# Tuning an antibody Fv against a bacterial 2Fe-2S ferredoxin domain

The binder covered a mostly loop-built surface of a 2Fe-2S ferredoxin-type domain from candidate-phyla bacteria. That surface combined a cysteine-bearing loop, an acidic, methionine-rich stretch in and just beyond a helix, and the hydrophobic C-terminus.

Target sequence: MVTIHLNGKDYQVNENSDEPLMRQLTSQGAQIVGACGGAGICMTCAFKVIEGEFTEKTDTEEMMDLPENQRLACQCKPKTDGEIELIY

Starting Fv: VH: EVQLVESGGGLVQPGGSLRLSCAASGFDVDKKMMHWVRQAPGKGLEWVAYIMARLGVTDYADSVKGRFTISADTSKNTAYLQMNSLRAEDTAVYYCARISRNVSEDSEYSQNYWGQGTLVTVSS VL: DIQMTQSPSSLSASVGDRVTITCRASQDIIIFLAWYQQKPGKAPKLLIYSATNLQSGVPSRFSGSGSGTDFTLTISSLQPEDFATYYCQQYFTIPLTFGQGTKVEIK

In silico complex, binder last:
Amino acid sequence: MVTIHLNGKDYQVNENSDEPLMRQLTSQGAQIVGACGGAGICMTCAFKVIEGEFTEKTDTEEMMDLPENQRLACQCKPKTDGEIELIY
Amino acid sequence: EVQLVESGGGLVQPGGSLRLSCAASGFDVDKKMMHWVRQAPGKGLEWVAYIMARLGVTDYADSVKGRFTISADTSKNTAYLQMNSLRAEDTAVYYCARISRNVSEDSEYSQNYWGQGTLVTVSS
Amino acid sequence: DIQMTQSPSSLSASVGDRVTITCRASQDIIIFLAWYQQKPGKAPKLLIYSATNLQSGVPSRFSGSGSGTDFTLTISSLQPEDFATYYCQQYFTIPLTFGQGTKVEIK
Repeated sequence: MVTIHLNGKDYQVNENSDEPLMRQLTSQGAQIVGACGGAGICMTCAFKVIEGEFTEKTDTEEMMDLPENQRLACQCKPKTDGEIELIY
Repeated sequence: EVQLVESGGGLVQPGGSLRLSCAASGFDVDKKMMHWVRQAPGKGLEWVAYIMARLGVTDYADSVKGRFTISADTSKNTAYLQMNSLRAEDTAVYYCARISRNVSEDSEYSQNYWGQGTLVTVSS
Repeated sequence: DIQMTQSPSSLSASVGDRVTITCRASQDIIIFLAWYQQKPGKAPKLLIYSATNLQSGVPSRFSGSGSGTDFTLTISSLQPEDFATYYCQQYFTIPLTFGQGTKVEIK
């Protein structure tokens, strides 16, 4: 379990789960819009990495126009404790 | 410099077929989401299809689903739109486009690129 | 699908006029909204992205505002080169959808 800080709240995330970050956060009540249902074809789950390490960018993420410090919550998991911020 | 050049438009009868090409330069078509957008004469813009070529992922507007196929040839850095069973309402200028999905304040990550368009006329 | 409704469908204005075009989304699209300018025989040109951000190279007389479902494009002082058709477009989800357009004509 690692701690992810988002919008002034801490969430416990299982870094060894098959579930991506987005689903683990939304299951705990985080306000993340996943308009494409986690398919990675939209940017509604996109976030900036403030601190922490995450799994490598997927081929899906490489197809999107993402700065180095941005990830799709539906495409990644944390490796460490971290802090994130939605792009909107 | 990013450029998109469409070709392959022309006059075709209803029920006919046509293949449009979108030659890209300044980026690799297998690394970016590519779109086709059309505009009927004197009308507004209608999204037609996208491809994420590296992933083999495509989707289509309901108006063309089952009749049109988007594809890419990475060796030629070109996207294609195969249009079958053409109808009069498919008459339009067809644009290929690279449309950013980001809402970043940094304009580098919110760039759009459009070709000049190619006219398809479906008429008896 | 998300419907985008523009108002007005057309308008006539003089050089120097302030022009306001509105766009309403059928559901909340946050700030995933772009504005385009299109001149006859040309591809659309991006003016505004993220509802409010001016694209590089676009004159500062253009501005965008709004979030959620209601958006506005404003031209503070209309210039001769601004007579064109303007489209809003949502990129929140697929299918990408456009407003029907607003034709800005010389009076």

Every structure and binding effect described here was predicted by computation, not measured. Numbering runs sequentially along each chain, with no antibody numbering scheme. A script chose the mutations, and each variant was built on and compared with the running best, initially the starting Fv.

## 1. Heavy-chain Tyr109 and light-chain Ile30

Predicted binding after heavy-chain tyrosine 109 to serine and light-chain isoleucine 30 to valine was reduced. Tyr109 had covered target Asp65, Leu66 and Pro67, whereas the small serine only grazed Asp65 and Pro67. Val30 still met target Tyr88, so the missing ring seemed the likelier cause, although neither mutation was isolated.

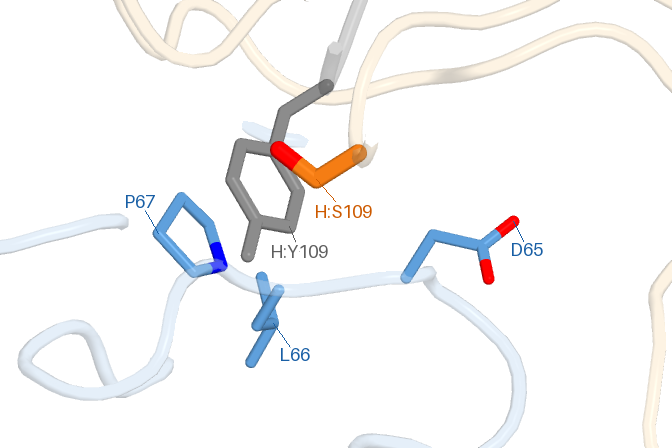
Heavy-chain tyrosine 109 to serine near target Asp65, Leu66 and Pro67, with the old side chain gray, the new one orange and target residues blue. The close-ups each come from a single predicted structure, whose polar contacts are dashed; a bond that most other predictions lack is treated as absent in the text.

## 2. Heavy-chain Arg54 and Ser100

After heavy-chain arginine 54 to valine and serine 100 to aspartate, the binder likely bound far more loosely. No reliable complex emerged. Arg54 had formed a salt bridge with target Asp59 and rested against Met63, while Ser100 had sat near target Asp65. Removing a positive charge and adding a negative one could both have hurt on this acidic surface.

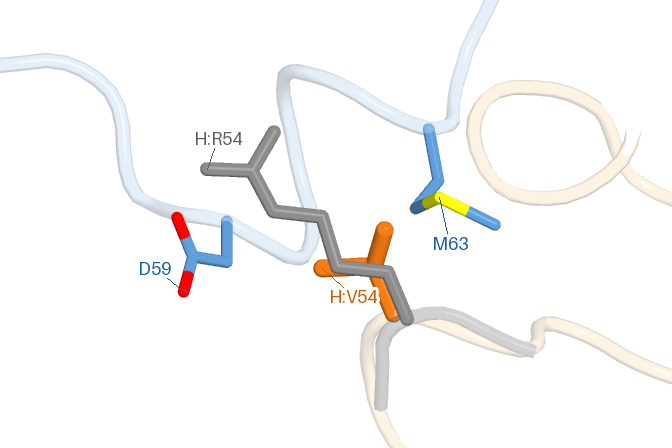
Heavy-chain arginine 54 to valine, overlaid on the earlier pose, with target Asp59 and Met63.

## 3. Heavy-chain Leu55

The predicted outcome for heavy-chain leucine 55 to valine was a gain over the running best. In CDR-H2, leucine had contacted target Asp59, Thr60 and Met63. Valine gave up Thr60, but heavy-chain Met52 now reached target Ile41, suggesting that a shorter side chain let the loop settle better. Val55 was carried forward.

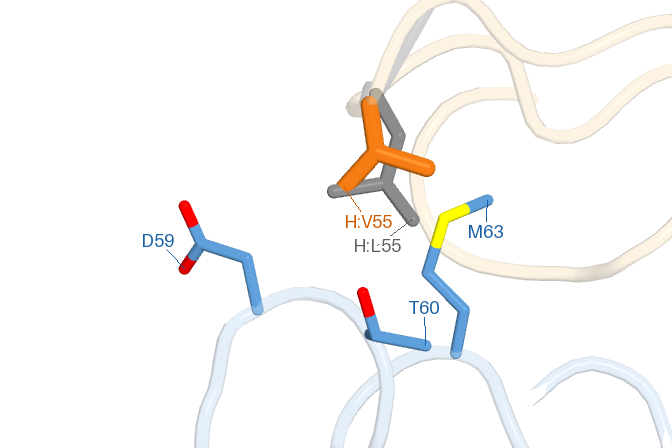
Heavy-chain leucine 55 to valine beside target Asp59, Thr60 and Met63.

## 4. Heavy-chain Arg98

Binding after heavy-chain arginine 98 to lysine was, by prediction, about unchanged. Arginine had only brushed target Asp65, and lysine formed a salt bridge with it. Heavy-chain Lys32 already paired with that carboxylate, which may explain why another partner added little. Arg98 stayed.

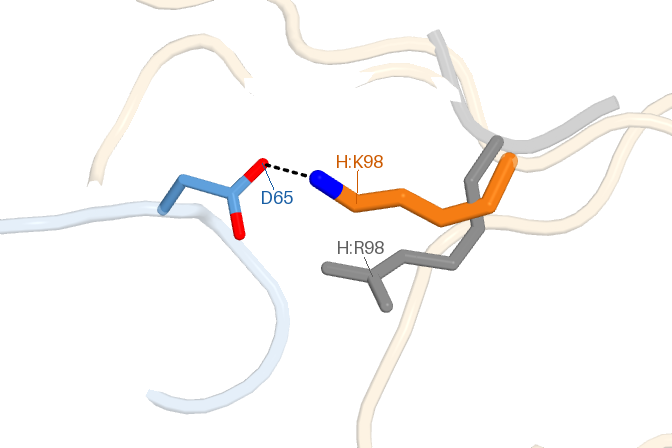
Heavy-chain arginine 98 to lysine with target Asp65.

## 5. Heavy-chain Asp30

After heavy-chain aspartate 30 to arginine, the binder likely bound as before. Both side chains made only glancing contact with target Met63. Even a charge reversal apparently mattered little without a partner in reach, and Asp30 was retained.

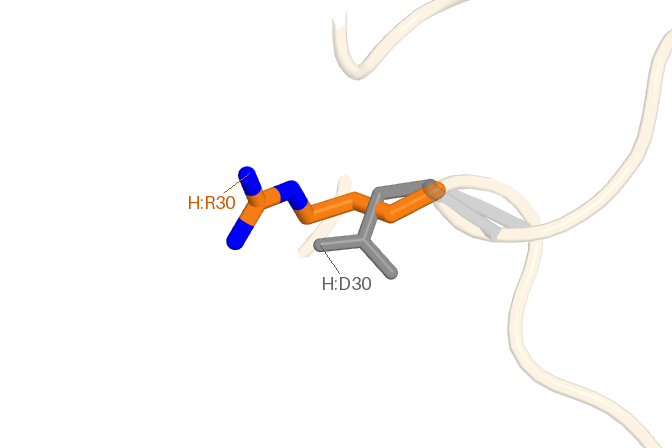
Heavy-chain aspartate 30 to arginine, with no target residue close enough to draw.

## 6. Heavy-chain Arg101 and light-chain Phe92

The computed outcome for heavy-chain arginine 101 to methionine and light-chain phenylalanine 92 to tyrosine was a gain. Arg101 had hydrogen-bonded to the target Ile41 backbone and lain against Cys42 and Met64. Methionine kept only Met64, but plausibly suited these nonpolar neighbors better than a charged group did.

Tyr92 covered target Val33, Ala35 and Thr44 just as phenylalanine had. Nearby, heavy-chain Met52 picked up target Thr60, and light-chain Ile94 reached Ile41. Both mutations entered the running best.

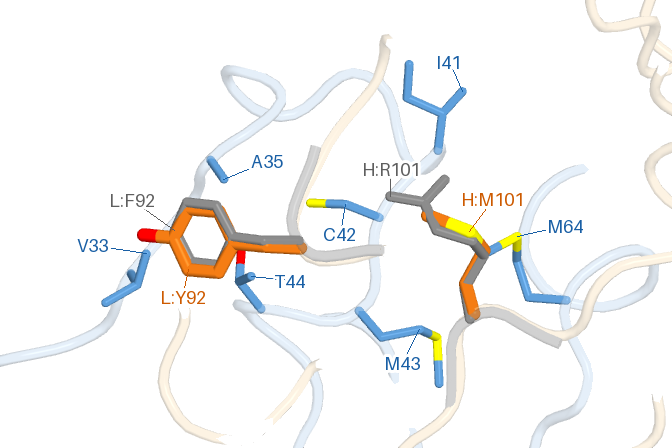
Heavy-chain arginine 101 to methionine and light-chain phenylalanine 92 to tyrosine among target Val33, Ala35, Ile41, Cys42, Thr44 and Met64.

## 7. Heavy-chain Tyr50 and Tyr109

Modelled binding after heavy-chain tyrosine 50 to aspartate and tyrosine 109 to arginine was reduced. Asp50 lost the ring's contact with target Ile41. Arg109 gained a salt bridge to target Asp65 and hydrogen bonds to the Asp65 and Leu66 backbone, while still touching Pro67.

However, heavy-chain Ser100 lost its hydrogen bond to Asp65, and heavy-chain Asn102 left target Met43. The new polar interactions apparently could not repay the combined losses.

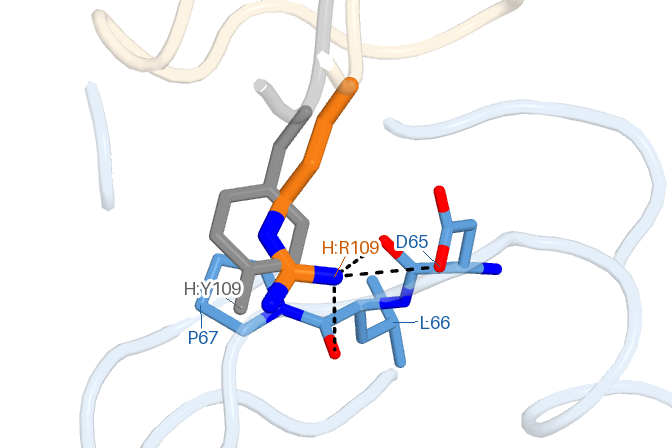
Heavy-chain tyrosine 109 to arginine near target Asp65, Leu66 and Pro67.

## 8. Heavy-chain Asp30 and Arg54

After heavy-chain aspartate 30 to isoleucine and arginine 54 to valine, the binder likely bound much more weakly. Its placement became uncertain. Position 30 was peripheral and had tolerated arginine, whereas Val54 had now appeared in both variants that lost their pose. Suspicion therefore fell on removing Arg54 from target Asp59 and Met63, though that was never tested alone.

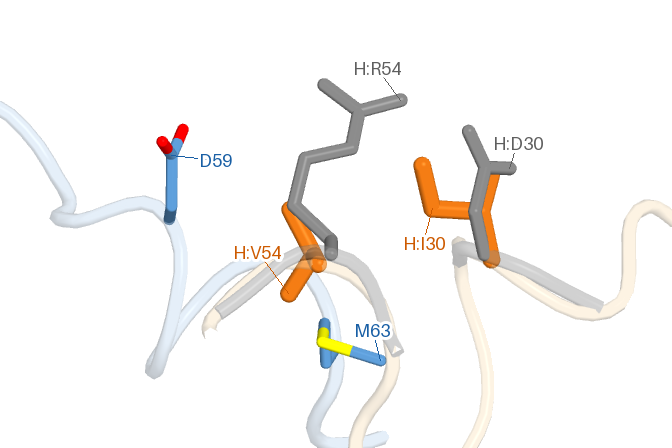
Heavy-chain aspartate 30 to isoleucine and arginine 54 to valine, overlaid on the earlier pose, with target Asp59 and Met63.

## 9. Heavy-chain Lys31

The predicted outcome for heavy-chain lysine 31 to methionine was a large loss. Lysine had only skimmed target Glu62 and Met63, and methionine skimmed Met63 alone. Elsewhere, heavy-chain Ser100 lost its Asp65 hydrogen bond and Val103 left target Ile87, while heavy-chain Tyr109 gained contact with Asp65. The mutated residue's own contacts hardly explained so large a drop, but longer-range attraction to the acidic helix may have mattered.

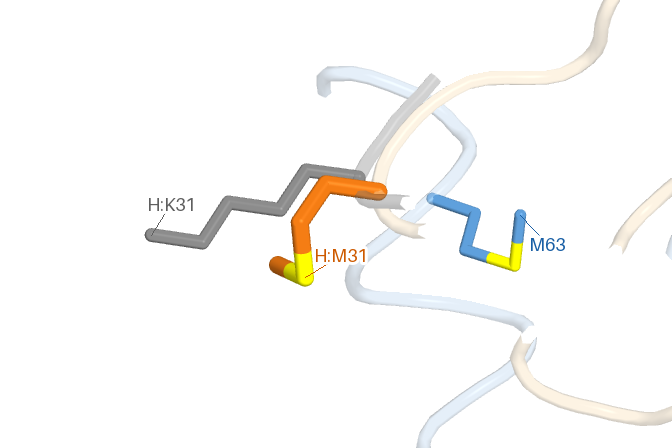
Heavy-chain lysine 31 to methionine beside target Met63.

## 10. Light-chain Tyr92

Predicted binding after light-chain tyrosine 92 to phenylalanine was essentially unchanged. Either ring covered target Val33, Ala35 and Thr44, so the hydroxyl seemed dispensable. This reversion pointed to heavy-chain Met101 as the source of the gain in variant 6. Tyr92 remained in the running best.

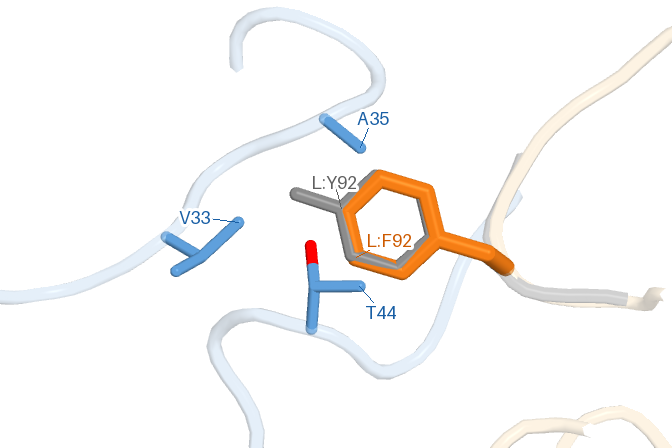
Light-chain tyrosine 92 to phenylalanine with target Val33, Ala35 and Thr44.

## 11. Heavy-chain Lys31 and Tyr109

After heavy-chain lysine 31 to asparagine and tyrosine 109 to leucine, the binder likely bound far more loosely. The prediction could not place it convincingly. The variant removed both the charge near target Glu62 and the ring over Leu66 and Pro67. Replacing Lys31 had already been costly by itself, so leucine's share was unclear.

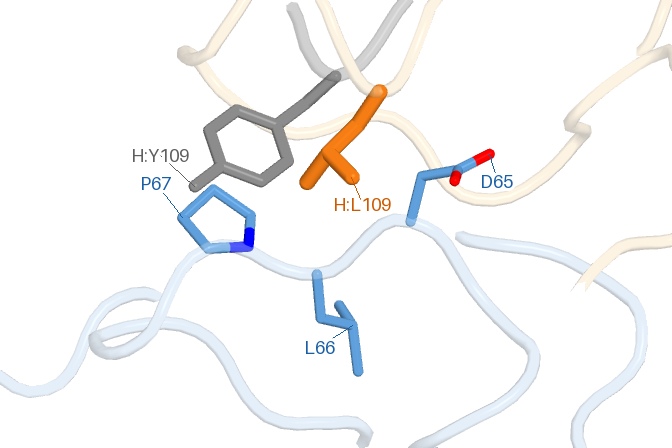
Heavy-chain tyrosine 109 to leucine, overlaid on the earlier pose, with target Asp65, Leu66 and Pro67.

## 12. Heavy-chain Lys32 and Val55

The computed outcome for heavy-chain lysine 32 to glutamate and valine 55 to methionine was a large loss. No dependable binding geometry remained. Glutamate put a negative charge where Lys32 had bridged to target Asp65, and methionine added length where Val55 had met target Asp59. Repulsion, crowding or both could have been responsible.

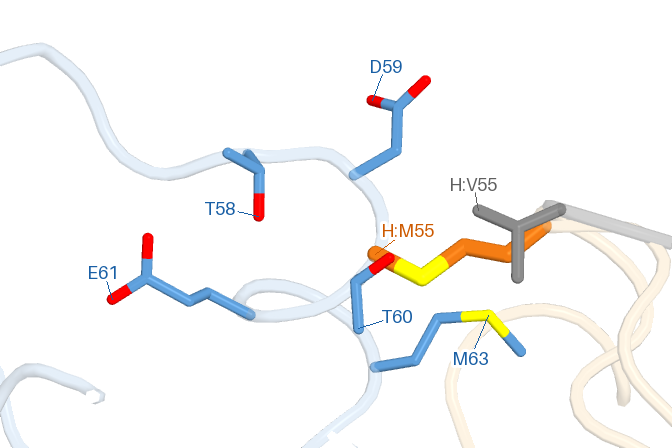
Heavy-chain valine 55 to methionine, overlaid on the earlier pose, with target Asp59, Thr60 and Met63.

## 13. Heavy-chain Met101

Binding after heavy-chain methionine 101 to isoleucine was predicted to be reduced. Methionine had nestled against target Met64, while isoleucine merely brushed Met43. New contacts from heavy-chain Lys32, Arg98 and Ser100 around target Met64 and Asp65 did not compensate. Together with the arginine result, this suggested that the site favored a flexible, unbranched, uncharged side chain.

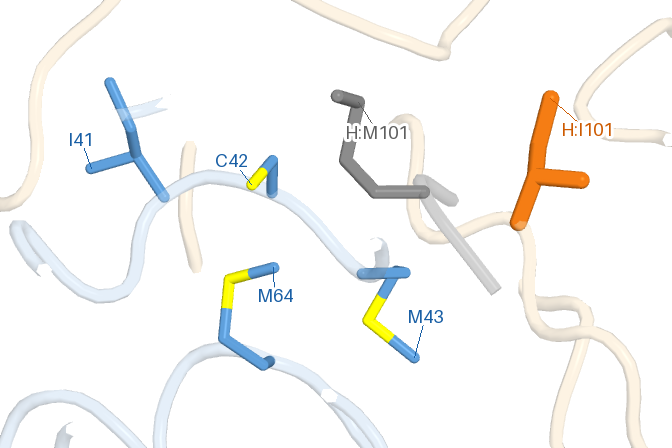
Heavy-chain methionine 101 to isoleucine among target Ile41, Cys42, Met43 and Met64.

## 14. Heavy-chain Val29 and light-chain Ile31

After heavy-chain valine 29 to arginine and light-chain isoleucine 31 to histidine, the binder likely bound much more weakly. The modelled complex was too uncertain to read. Val29 had scarcely reached target Met63, but this position often anchors CDR-H1 inward, where arginine would fit poorly. Histidine also replaced a nonpolar partner of target Tyr88, so either mutation could have contributed.

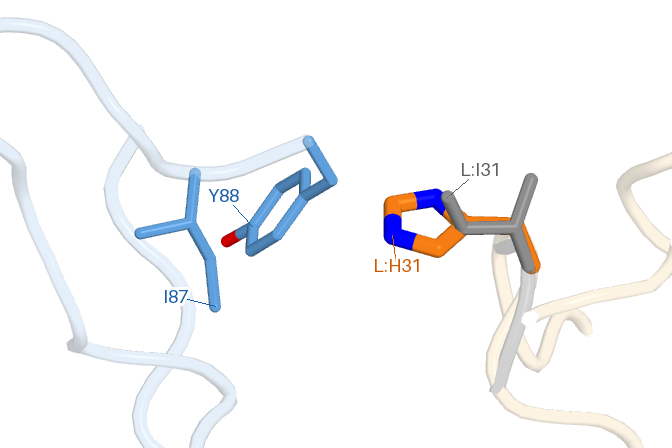
Light-chain isoleucine 31 to histidine, overlaid on the earlier pose, with target Ile87 and Tyr88.

## 15. Heavy-chain Met33 and Val57

The predicted outcome for heavy-chain methionine 33 to valine and valine 57 to alanine was a gain. Met33 had hovered near target Ile41 and Met63, whereas the compact valine sat firmly against Ile41. Position 57 made no consistent target contact before or after. Val33 thus offered the clearer explanation, although an indirect effect of Ala57 remained possible. Both were carried forward.

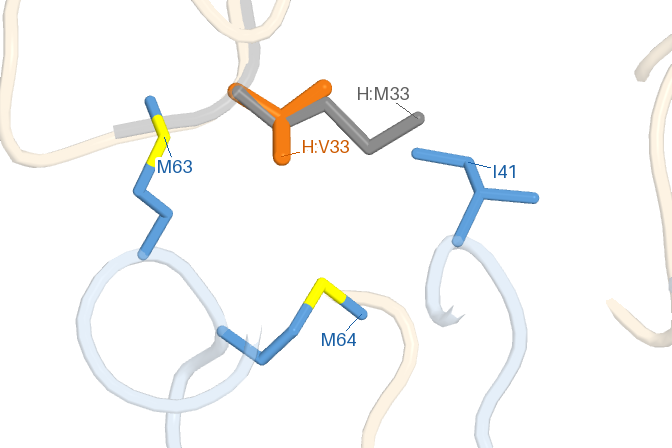
Heavy-chain methionine 33 to valine near target Ile41, Met63 and Met64.

## 16. Heavy-chain Val55 and light-chain Phe32

Computed binding after heavy-chain valine 55 to isoleucine and light-chain phenylalanine 32 to tryptophan was reduced. Ile55 added target Thr60 and Met63 to the Asp59 contact, resembling the original leucine. Trp32 kept target Met43 and Thr44 but lost Tyr88, and heavy-chain Met101 came away from target Cys42 and Met64. Extra bulk at either site may have unseated the center of the interface.

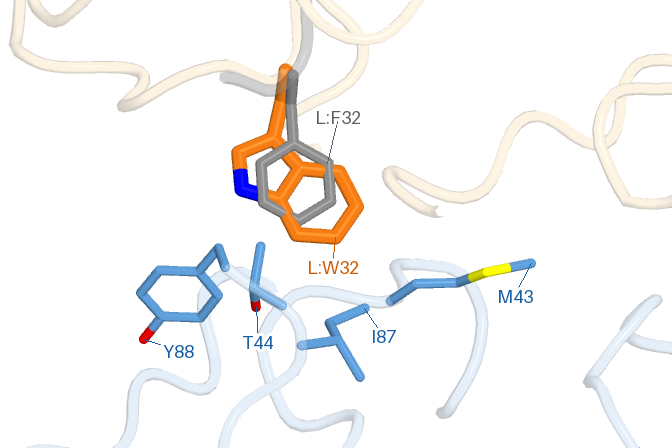
Light-chain phenylalanine 32 to tryptophan with target Met43, Thr44, Ile87 and Tyr88.

## 17. Heavy-chain Glu108 and Gln111

After heavy-chain glutamate 108 to lysine and glutamine 111 to lysine, the binder likely bound as before. Neither CDR-H3 position engaged the target consistently in either form. Positive charge away from the contact surface seemed to offer nothing, and neither lysine was kept.

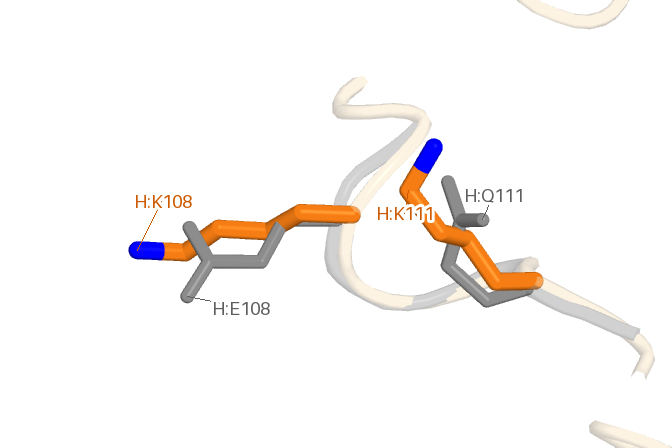
Heavy-chain glutamate 108 to lysine and glutamine 111 to lysine, with no target residue close enough to draw.

## 18. Heavy-chain Ser107

The predicted outcome for heavy-chain serine 107 to proline was a wash. Neither residue had a lasting hold on the target. CDR-H3 apparently tolerated proline's backbone restriction without benefiting, so Ser107 stayed.

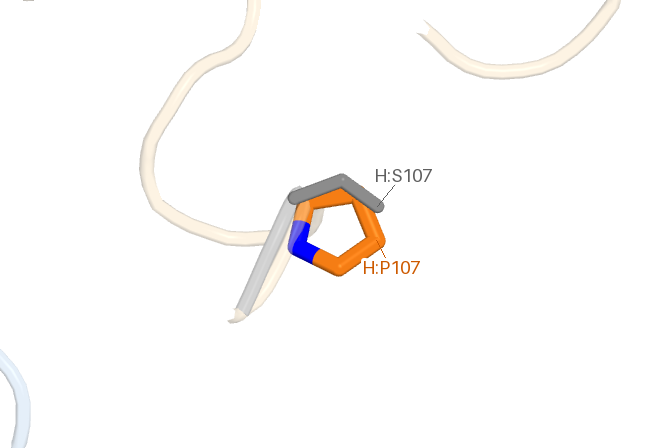
Heavy-chain serine 107 to proline, with no target residue close enough to draw.

## The resulting design

Variant 15 was the overall best, carrying heavy-chain Val33, Val55, Ala57 and Met101 plus light-chain Tyr92. It was predicted to bind far better than the starting Fv, with a confidently modelled interface.

Final Fv: VH: EVQLVESGGGLVQPGGSLRLSCAASGFDVDKKVMHWVRQAPGKGLEWVAYIMARVGATDYADSVKGRFTISADTSKNTAYLQMNSLRAEDTAVYYCARISMNVSEDSEYSQNYWGQGTLVTVSS VL: DIQMTQSPSSLSASVGDRVTITCRASQDIIIFLAWYQQKPGKAPKLLIYSATNLQSGVPSRFSGSGSGTDFTLTISSLQPEDFATYYCQQYYTIPLTFGQGTKVEIK

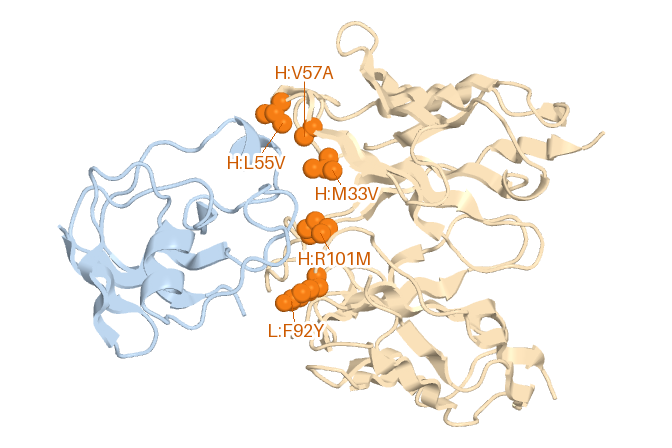
The whole final complex, with the target pale blue, the binder pale orange and side chains that differ from the start as orange spheres.

## What this target wants from a binder

At the center, the predictions favored well-fitted nonpolar side chains. Heavy-chain Val33, Tyr50 and Met52 joined light-chain Ile94 around target Ile41, while flexible heavy-chain Met101 met Cys42 and Met64. Beside the target helix, compact valine did best at heavy-chain 55.

Along the acidic stretch, they favored keeping heavy-chain Lys31 near target Glu62, Lys32 at Asp65 and Arg54 at Asp59, though only Lys31 was tested alone. Heavy-chain Ser100 and Asn102 supplied hydrogen bonds to Asp65, with Asn102 also reaching Gln70.

The best design also placed rings against the target's loops: heavy-chain Tyr109 over Leu66 and Pro67, light-chain Phe32 across Met43, Thr44 and Tyr88, and light-chain Tyr92, interchangeable with phenylalanine, over Val33 and Ala35. Heavy-chain Val103 and light-chain Ile30 and Ile31 covered the target's C-terminal Ile87 and Tyr88.

The predictions argued against isoleucine at heavy-chain 101 and replacing heavy-chain Lys31. Less certainly, because the mutations came in pairs, they disfavored removing heavy-chain Arg54 or Tyr109, adding acids near target Asp65, and enlarging heavy-chain 55 or light-chain 32. Extra peripheral positive charge brought no predicted benefit.